Nanobody mutations against a Chloroflexota response regulator

The starting design is a 118-residue nanobody (VHH) with no reliably defined position on its target, a response regulator from Chloroflexota. All structures and binding effects here come from computation, not experiment.

Target sequence: MAKILLVEDDALIRDLIAYRLQNHHFDVVAASDGKEGVLLAKSENPDLILMDMRMPIMDGWEATEQIKTWPPTATIPIIALTAQSAAIVGQREMSVSYDGYAQKPVEFKRLLTQIESLIQQRIVA

Starting nanobody: QVQLVESGGGLVQAGGSLRLSCVVSGSDIAKSHSGWYRQAPGKQRELVAAIYIKTPPDYVDSVKGRFTISKDNAKKTVYLQMNSLKPEDTADYFCNLGATTRARRRVWGQGTQVTVSS

The predicted pose of the binder on its target:
Amino acid sequence: MAKILLVEDDALIRDLIAYRLQNHHFDVVAASDGKEGVLLAKSENPDLILMDMRMPIMDGWEATEQIKTWPPTATIPIIALTAQSAAIVGQREMSVSYDGYAQKPVEFKRLLTQIESLIQQRIVA
Amino acid sequence: QVQLVESGGGLVQAGGSLRLSCVVSGSDIAKSHSGWYRQAPGKQRELVAAIYIKTPPDYVDSVKGRFTISKDNAKKTVYLQMNSLKPEDTADYFCNLGATTRARRRVWGQGTQVTVSS
Repeated sequence: MAKILLVEDDALIRDLIAYRLQNHHFDVVAASDGKEGVLLAKSENPDLILMDMRMPIMDGWEATEQIKTWPPTATIPIIALTAQSAAIVGQREMSVSYDGYAQKPVEFKRLLTQIESLIQQRIVA
Repeated sequence: QVQLVESGGGLVQAGGSLRLSCVVSGSDIAKSHSGWYRQAPGKQRELVAAIYIKTPPDYVDSVKGRFTISKDNAKKTVYLQMNSLKPEDTADYFCNLGATTRARRRVWGQGTQVTVSS
């Protein structure tokens, strides 16, 4: 059973996405901000991370950079979740990049396809 | 400080209807997501429905088509209209707000008990 780390500061969106992922047989670990997300990425070693970009304490850009530059977690695929376009998300200067992108409101079937593809690519790589 | 007061629960026959209300003080529900949760005896509290600021509401599969979440920003009230009730809908019902950047802890009200008899 693949483990997904969901990093989302809105409790209702977090609970809904977790509910839908669990119905598709994923094990879900949830974080409410980027700092908790980084800690759980290291401790839980998830197969994929869903990362909201705008969060308190530590935003998704900072969290992604920390995860992707730490060798034990650097290969975990990260899908950016945001209300903003991919161009706006990419304006933040970073040394790393996302593996996928989903604009809110999230179309779950499309998100699920991305999740499955990225997990499969990691397994065969 | 955020306070949530749920009401509208009671005893109803299967197939019946109830409308739950949640009066919110200390926060502006026009600027947050809102939702209803339920907790059956011996089970974990789980999401039932969510209403967002700008997008259509969302529902868990077991209640879709039977329940409707709505809100009245002027009355600071979130509603759950429950139709075609089933015994498995029996639970304590709680409302909650989406934690935006300023709220660090979730606050729960006392809930309102819904009992659906067969």

Residues are numbered sequentially along each chain, not by an antibody scheme. Every mutation is in the binder, and each mutant is built on and compared with the current lead, initially the starting design.

Problem 1. What do L97R and A99L, both in CDR3, do to the starting design? Solution. Predicted binding is reduced. The mutations add a positive charge and a larger hydrophobic side chain, but neither design settles on the target, so no contact explains the drop.

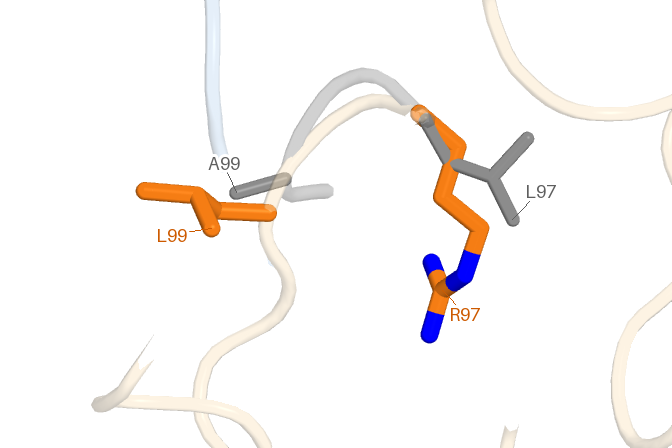
L97R and A99L, with the old binder laid onto the new pose and no target residue near enough to draw; close-ups show old side chains in gray, new ones in orange and target residues in blue. Each close-up shows one of several predicted models, with close polar atoms joined by dashes; the description keeps to bonds found in a majority of the models.

Problem 2. How does CDR3 respond to G98Q with R106K? Solution. The predicted effect is negative. Glutamine restricts a flexible backbone position, while lysine keeps arginine's charge with fewer hydrogen-bond donors. Placement remains uncertain, so neither change can be tied to a contact.

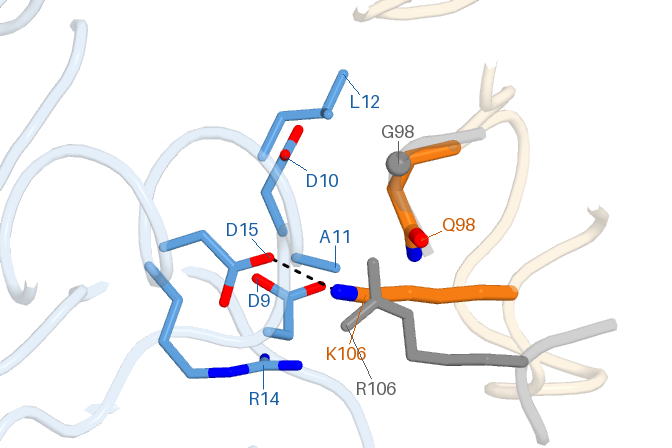
G98Q and R106K with target Asp9, Asp10, Ala11, Leu12, Arg14 and Asp15.

Problem 3. What follows from G35H in CDR1 and L97Q in CDR3? Solution. Predicted binding is reduced. A ring replaces glycine and an amide replaces a hydrophobic side chain, with no dependable interface to show why this matters.

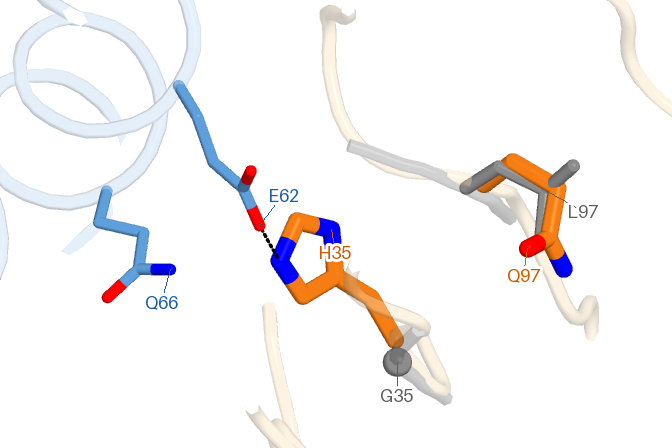
G35H and L97Q with target Glu62 and Gln66, the old binder laid onto the new pose.

Problem 4. What is the effect of T100N and R106T in CDR3? Solution. It is predicted to be negative. One small polar residue replaces another and a positive charge disappears, but the binding position stays unresolved and offers no explanation. The starting design remains the current lead.

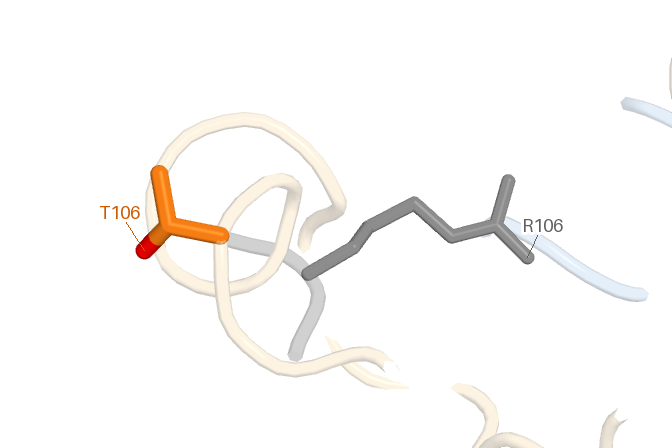
R106T, with the old binder laid onto the new pose and no target residue near enough to draw.

Problem 5. What happens with A50M and D58E in CDR2? Solution. Predicted binding is greatly improved. A defined interface appears: Met50 rests against Leu12, Ile13 and Leu16, a hydrophobic patch on a target helix, while Glu58 lies against Leu16 and forms a salt bridge with target Arg20. Extra reach probably helps, since methionine can cover more of the patch than alanine and glutamate carries its charge farther than aspartate. The credit belongs to the pair, and this mutant becomes the current lead.

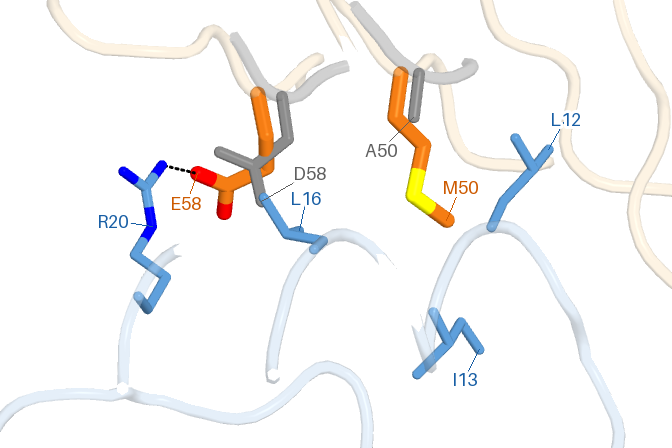
A50M and D58E with target Leu12, Ile13, Leu16 and Arg20.

Problem 6. How do S32N in CDR1 and P56V in CDR2 compare with the current lead? Solution. The predicted effect is strongly positive. Binder position 56 had no persistent contact as proline, but as valine it sits against Pro105 in a target loop, a contact that binder Thr55 gives up. Valine may suit that nonpolar ring while freeing the backbone from proline's constraint. Binder residue 32 makes no lasting contact before or after, though an indirect contribution is possible. Both mutations are carried forward.

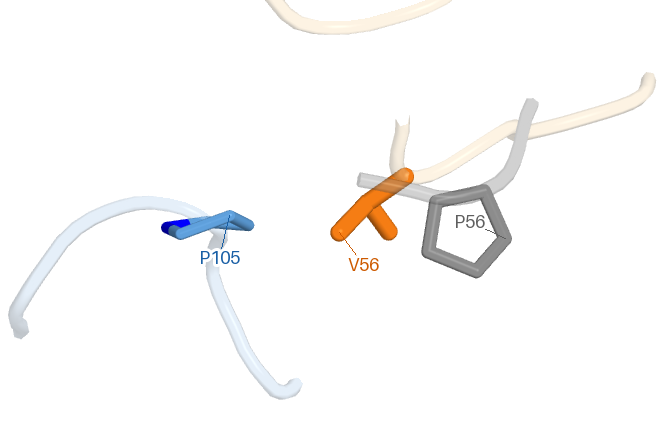
P56V with target Pro105.

Problem 7. What comes of Y52R in CDR2 together with G98S in CDR3? Solution. Predicted binding is sharply reduced. Tyr52 nestled against target Ile13 and Pro105, whereas arginine only grazes Leu16, Pro105 and Val106. A flexible, charged chain is probably a poor substitute for a ring on this nonpolar surface. Ser98 keeps glycine's faint contacts with target Asp10 and Leu12 but loses the one with Ala11, and may share the blame.

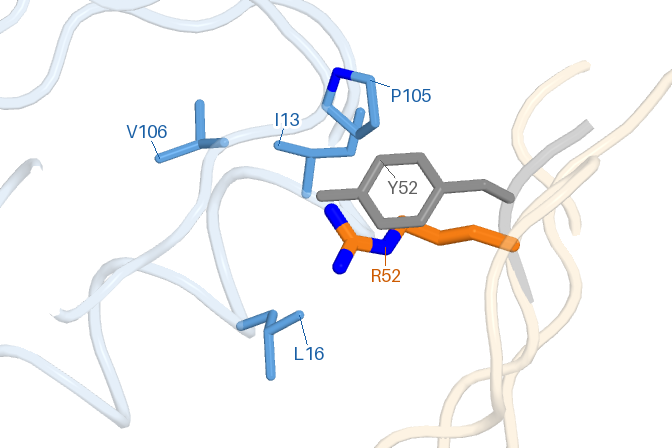
Y52R with target Ile13, Leu16, Pro105 and Val106.

Problem 8. What results from G35V in CDR1 and M50Y in CDR2? Solution. The predicted effect is strongly negative, and the binder no longer has a reliable placement. Gly35 lay just within reach of target Leu12, and Met50 covered Leu12, Ile13 and Leu16. A branched side chain and a rigid ring may crowd a space that glycine and pliable methionine fitted, though either alone could be responsible.

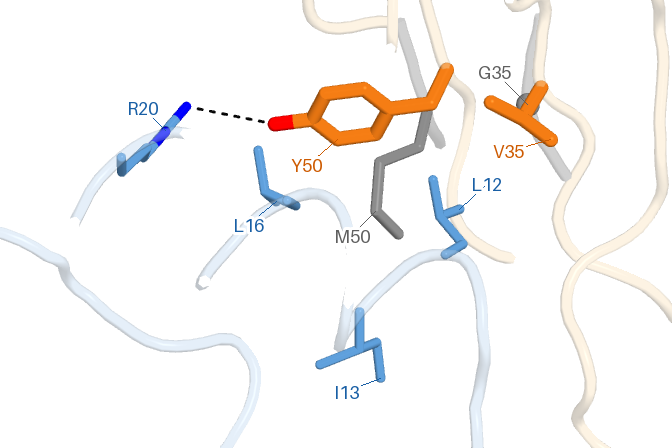
G35V and M50Y with target Leu12, Ile13, Leu16 and Arg20.

Problem 9. How does the design fare with A99T and T101S in CDR3? Solution. Predicted binding is essentially unchanged. Ala99 skimmed target Asp9, Asp10 and Ala11, while threonine skims only Asp10. Ser101 retains threonine's light touch on target Pro56 and adds one on Asp9. Such marginal contacts seem to tolerate small polar replacements. The current lead stays.

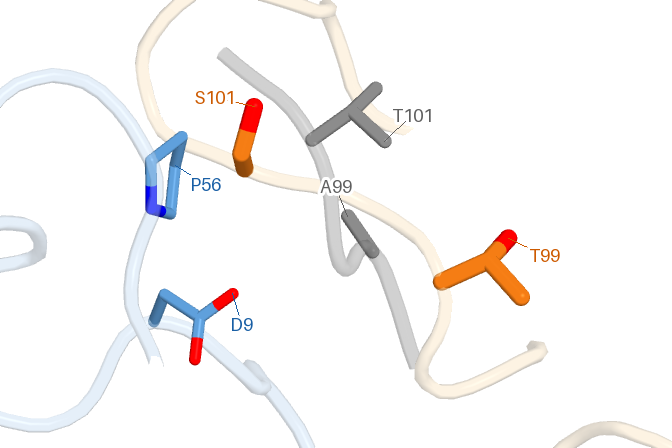
A99T and T101S with target Asp9 and Pro56.

Problem 10. What does Y52F in CDR2 do alongside G98E in CDR3? Solution. Predicted binding is greatly reduced, leaving no trustworthy pose. Phenylalanine keeps the ring that met target Ile13 and Pro105 but lacks the hydroxyl. Glutamate puts bulk and negative charge where glycine approached target Asp10, Ala11 and Leu12. Crowding or repulsion from Asp10 is plausible, but the mutations cannot be judged separately.

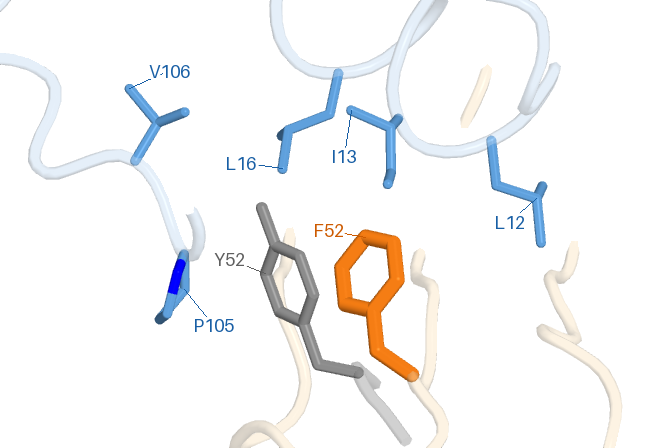
Y52F with target Leu12, Ile13, Leu16, Pro105 and Val106.

Problem 11. What if Y52F is paired with A99I in CDR3? Solution. The predicted effect is strongly negative. Phe52 still rests on target Ile13 and Pro105, and Ile99 brushes only Asp10, as threonine did in mutant 9. These contacts do not account for so large a loss. The tyrosine hydroxyl may matter, or isoleucine may be poorly suited to this acidic edge.

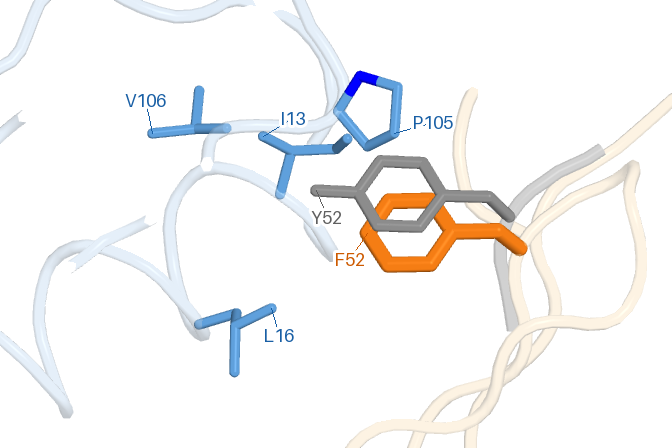
Y52F with target Ile13, Leu16, Pro105 and Val106.

Problem 12. How do Y52M and Y59Q, both in CDR2, affect the design? Solution. Predicted binding is much reduced, and the binder's position becomes uncertain. Methionine is hydrophobic but lacks the flat face that Tyr52 offered target Ile13 and Pro105. Tyr59 bonded to target Arg20 through its backbone, which glutamine could in principle also do, so its ring may help hold the backbone in place. Either loss could contribute.

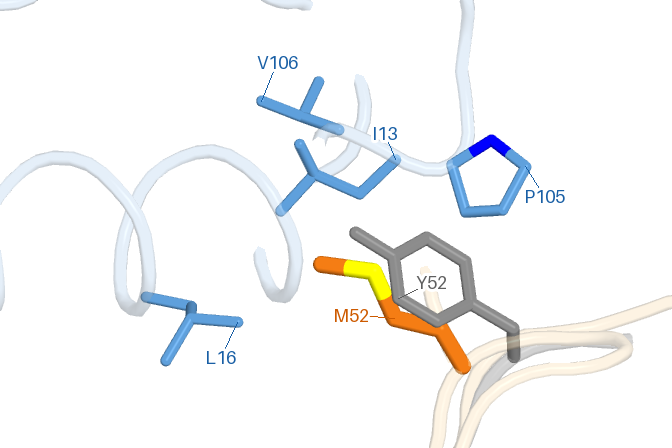
Y52M with target Ile13, Leu16, Pro105 and Val106.

Problem 13. What is the outcome of Y59D in CDR2 with L97E in CDR3? Solution. The predicted effect is strongly negative. Asp59 only brushes target Arg20, despite their opposite charges, and the backbone hydrogen bond is gone. Neighboring Glu58 also stops packing against target Leu16, while Glu97, like leucine, just reaches Leu12. This fits the idea that Tyr59 supports the local shape of the binder, although the added charge at 97 may also be costly.

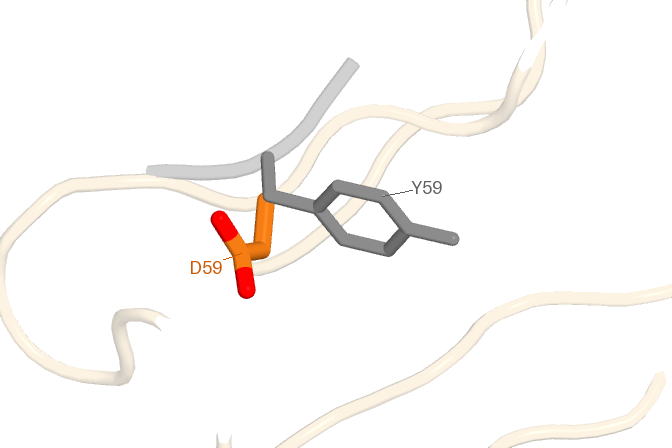
Y59D, with no target residue near enough to draw.

Problem 14. What happens on making H33S in CDR1 and N96A in CDR3? Solution. Predicted binding is improved. His33 lay against target Ile13, whereas Ser33 hydrogen-bonds to Asp10. Ala96, like asparagine, only grazes target Leu12. Elsewhere, binder Gly98 gains a backbone-to-backbone hydrogen bond with target Ala11, and binder Arg104 gains a hydrogen bond to target Ser32 and a salt bridge with Asp33. The smaller side chains may together let CDR3 settle more snugly. This mutant becomes the current lead.

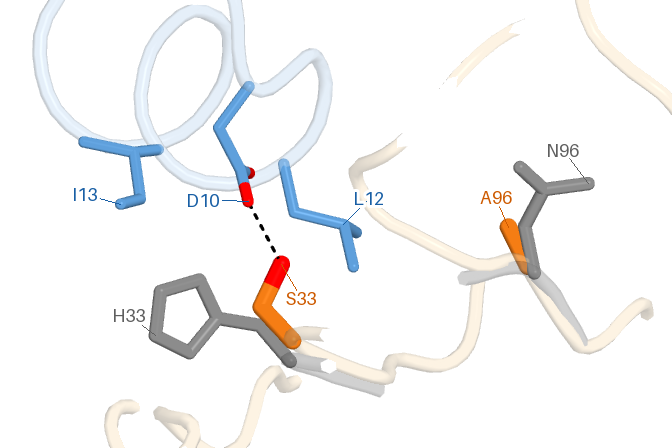
H33S and N96A with target Asp10, Leu12 and Ile13.

Problem 15. What do G98L and R106M in CDR3 do to the current lead? Solution. Predicted binding is severely reduced, with no dependable pose remaining. Gly98 had bonded to the backbone of target Ala11, and Arg106 lay against Ala11 while pairing with Asp15. Methionine cannot form that salt bridge, and leucine may obstruct the close backbone approach.

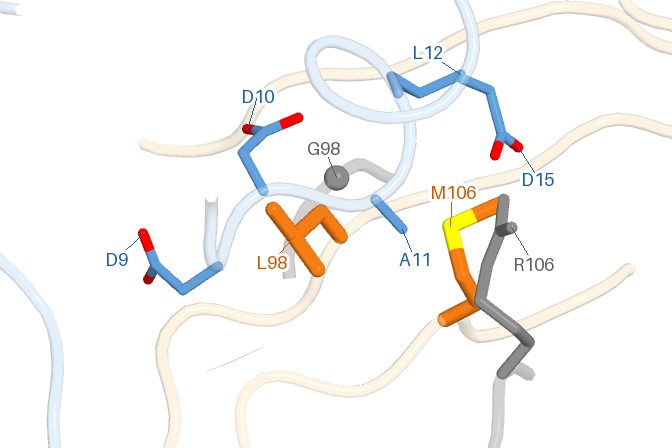
G98L and R106M with target Asp9, Asp10, Ala11, Leu12 and Asp15, the mutant laid onto the earlier design's pose.

Problem 16. What is the effect of V56Y and E58Y in CDR2? Solution. It is predicted to be strongly negative. Tyr56 keeps valine's contact with target Pro105, and Tyr58 lies against Leu16 and Arg20 but cannot supply glutamate's salt bridge. Binder Tyr59 loses its backbone hydrogen bond to Arg20, and binder Leu47 its packing against target Asp15. Ser33 gains packing on target Leu12, which does not compensate. The bulky rings probably shift the fit while sacrificing a useful charge pair.

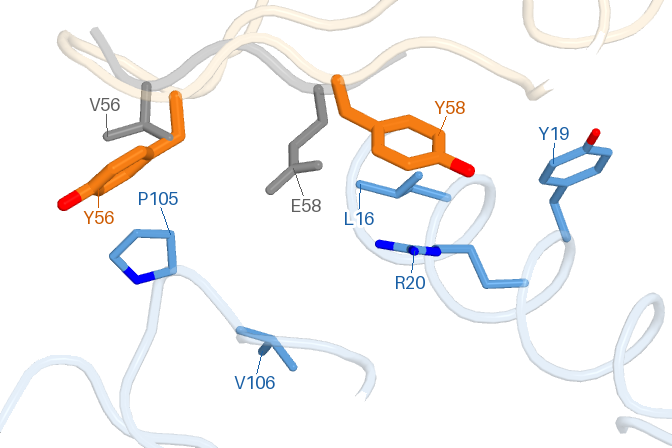
V56Y and E58Y with target Leu16, Tyr19, Arg20, Pro105 and Val106.

Problem 17. How does G35Y in CDR1 combine with G98L in CDR3? Solution. Predicted binding is greatly reduced, and the binder has no well-defined placement. Gly35 lay beside target Leu12 and Gly98 bonded to Ala11, so large side chains may prevent the surfaces from meeting. Every mutant replacing either glycine fares worse, though always with a second mutation present.

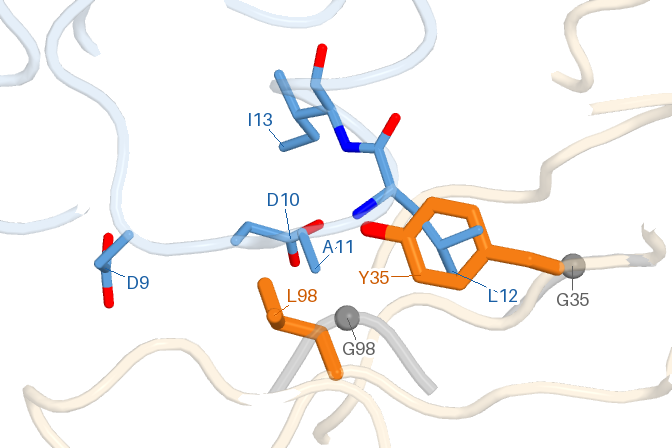
G35Y and G98L with target Asp9, Asp10, Ala11, Leu12 and Ile13, the mutant laid onto the earlier design's pose.

The best design overall is mutant 14, carrying S32N, H33S, A50M, P56V, D58E and N96A. Its interface is modelled with confidence, and its predicted binding is greatly improved over the start.

Final nanobody: QVQLVESGGGLVQAGGSLRLSCVVSGSDIAKNSSGWYRQAPGKQRELVAMIYIKTVPEYVDSVKGRFTISKDNAKKTVYLQMNSLKPEDTADYFCALGATTRARRRVWGQGTQVTVSS

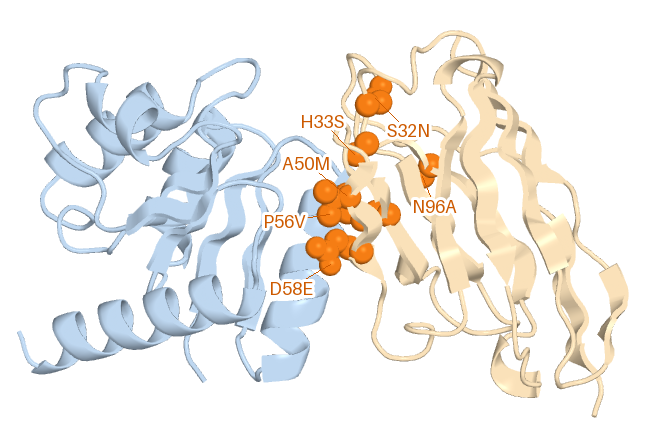
The whole final complex, with the target pale blue, the binder pale orange and side chains that differ from the start as orange spheres.

For this target, the predictions favor a close-fitting nonpolar center. Flexible binder Met50 covers target Leu12, Ile13 and Leu16, aromatic Tyr52 spans Ile13 and Pro105, and compact Val56 also meets Pro105. The binder's framework extends this surface: Tyr37 packs against target Leu12 and Asp15 and hydrogen-bonds to the latter, Leu47 meets Asp15 and Leu16, and Val60 meets Tyr19.

Around that center, they favor matched charges and hydrogen bonds. Binder Glu58 supplies a long acidic side chain for target Arg20, while binder Arg104 and Arg106 pair with target Asp33 and Asp15, respectively. Small, polar Ser33 suits target Asp10. The backbones of binder Tyr59, Asp61 and Gly98 bond to target Arg20, Tyr19 and Ala11, in that order.

With the caution that all mutations came in pairs, the predictions argue against adding side chains at binder Gly35 or Gly98, replacing Tyr52 or Tyr59, putting bulky rings at 50, 56 or 58, and removing the charge at 58 or 106. Positions 99 and 101 appear to accept small polar residues, without predicted gain.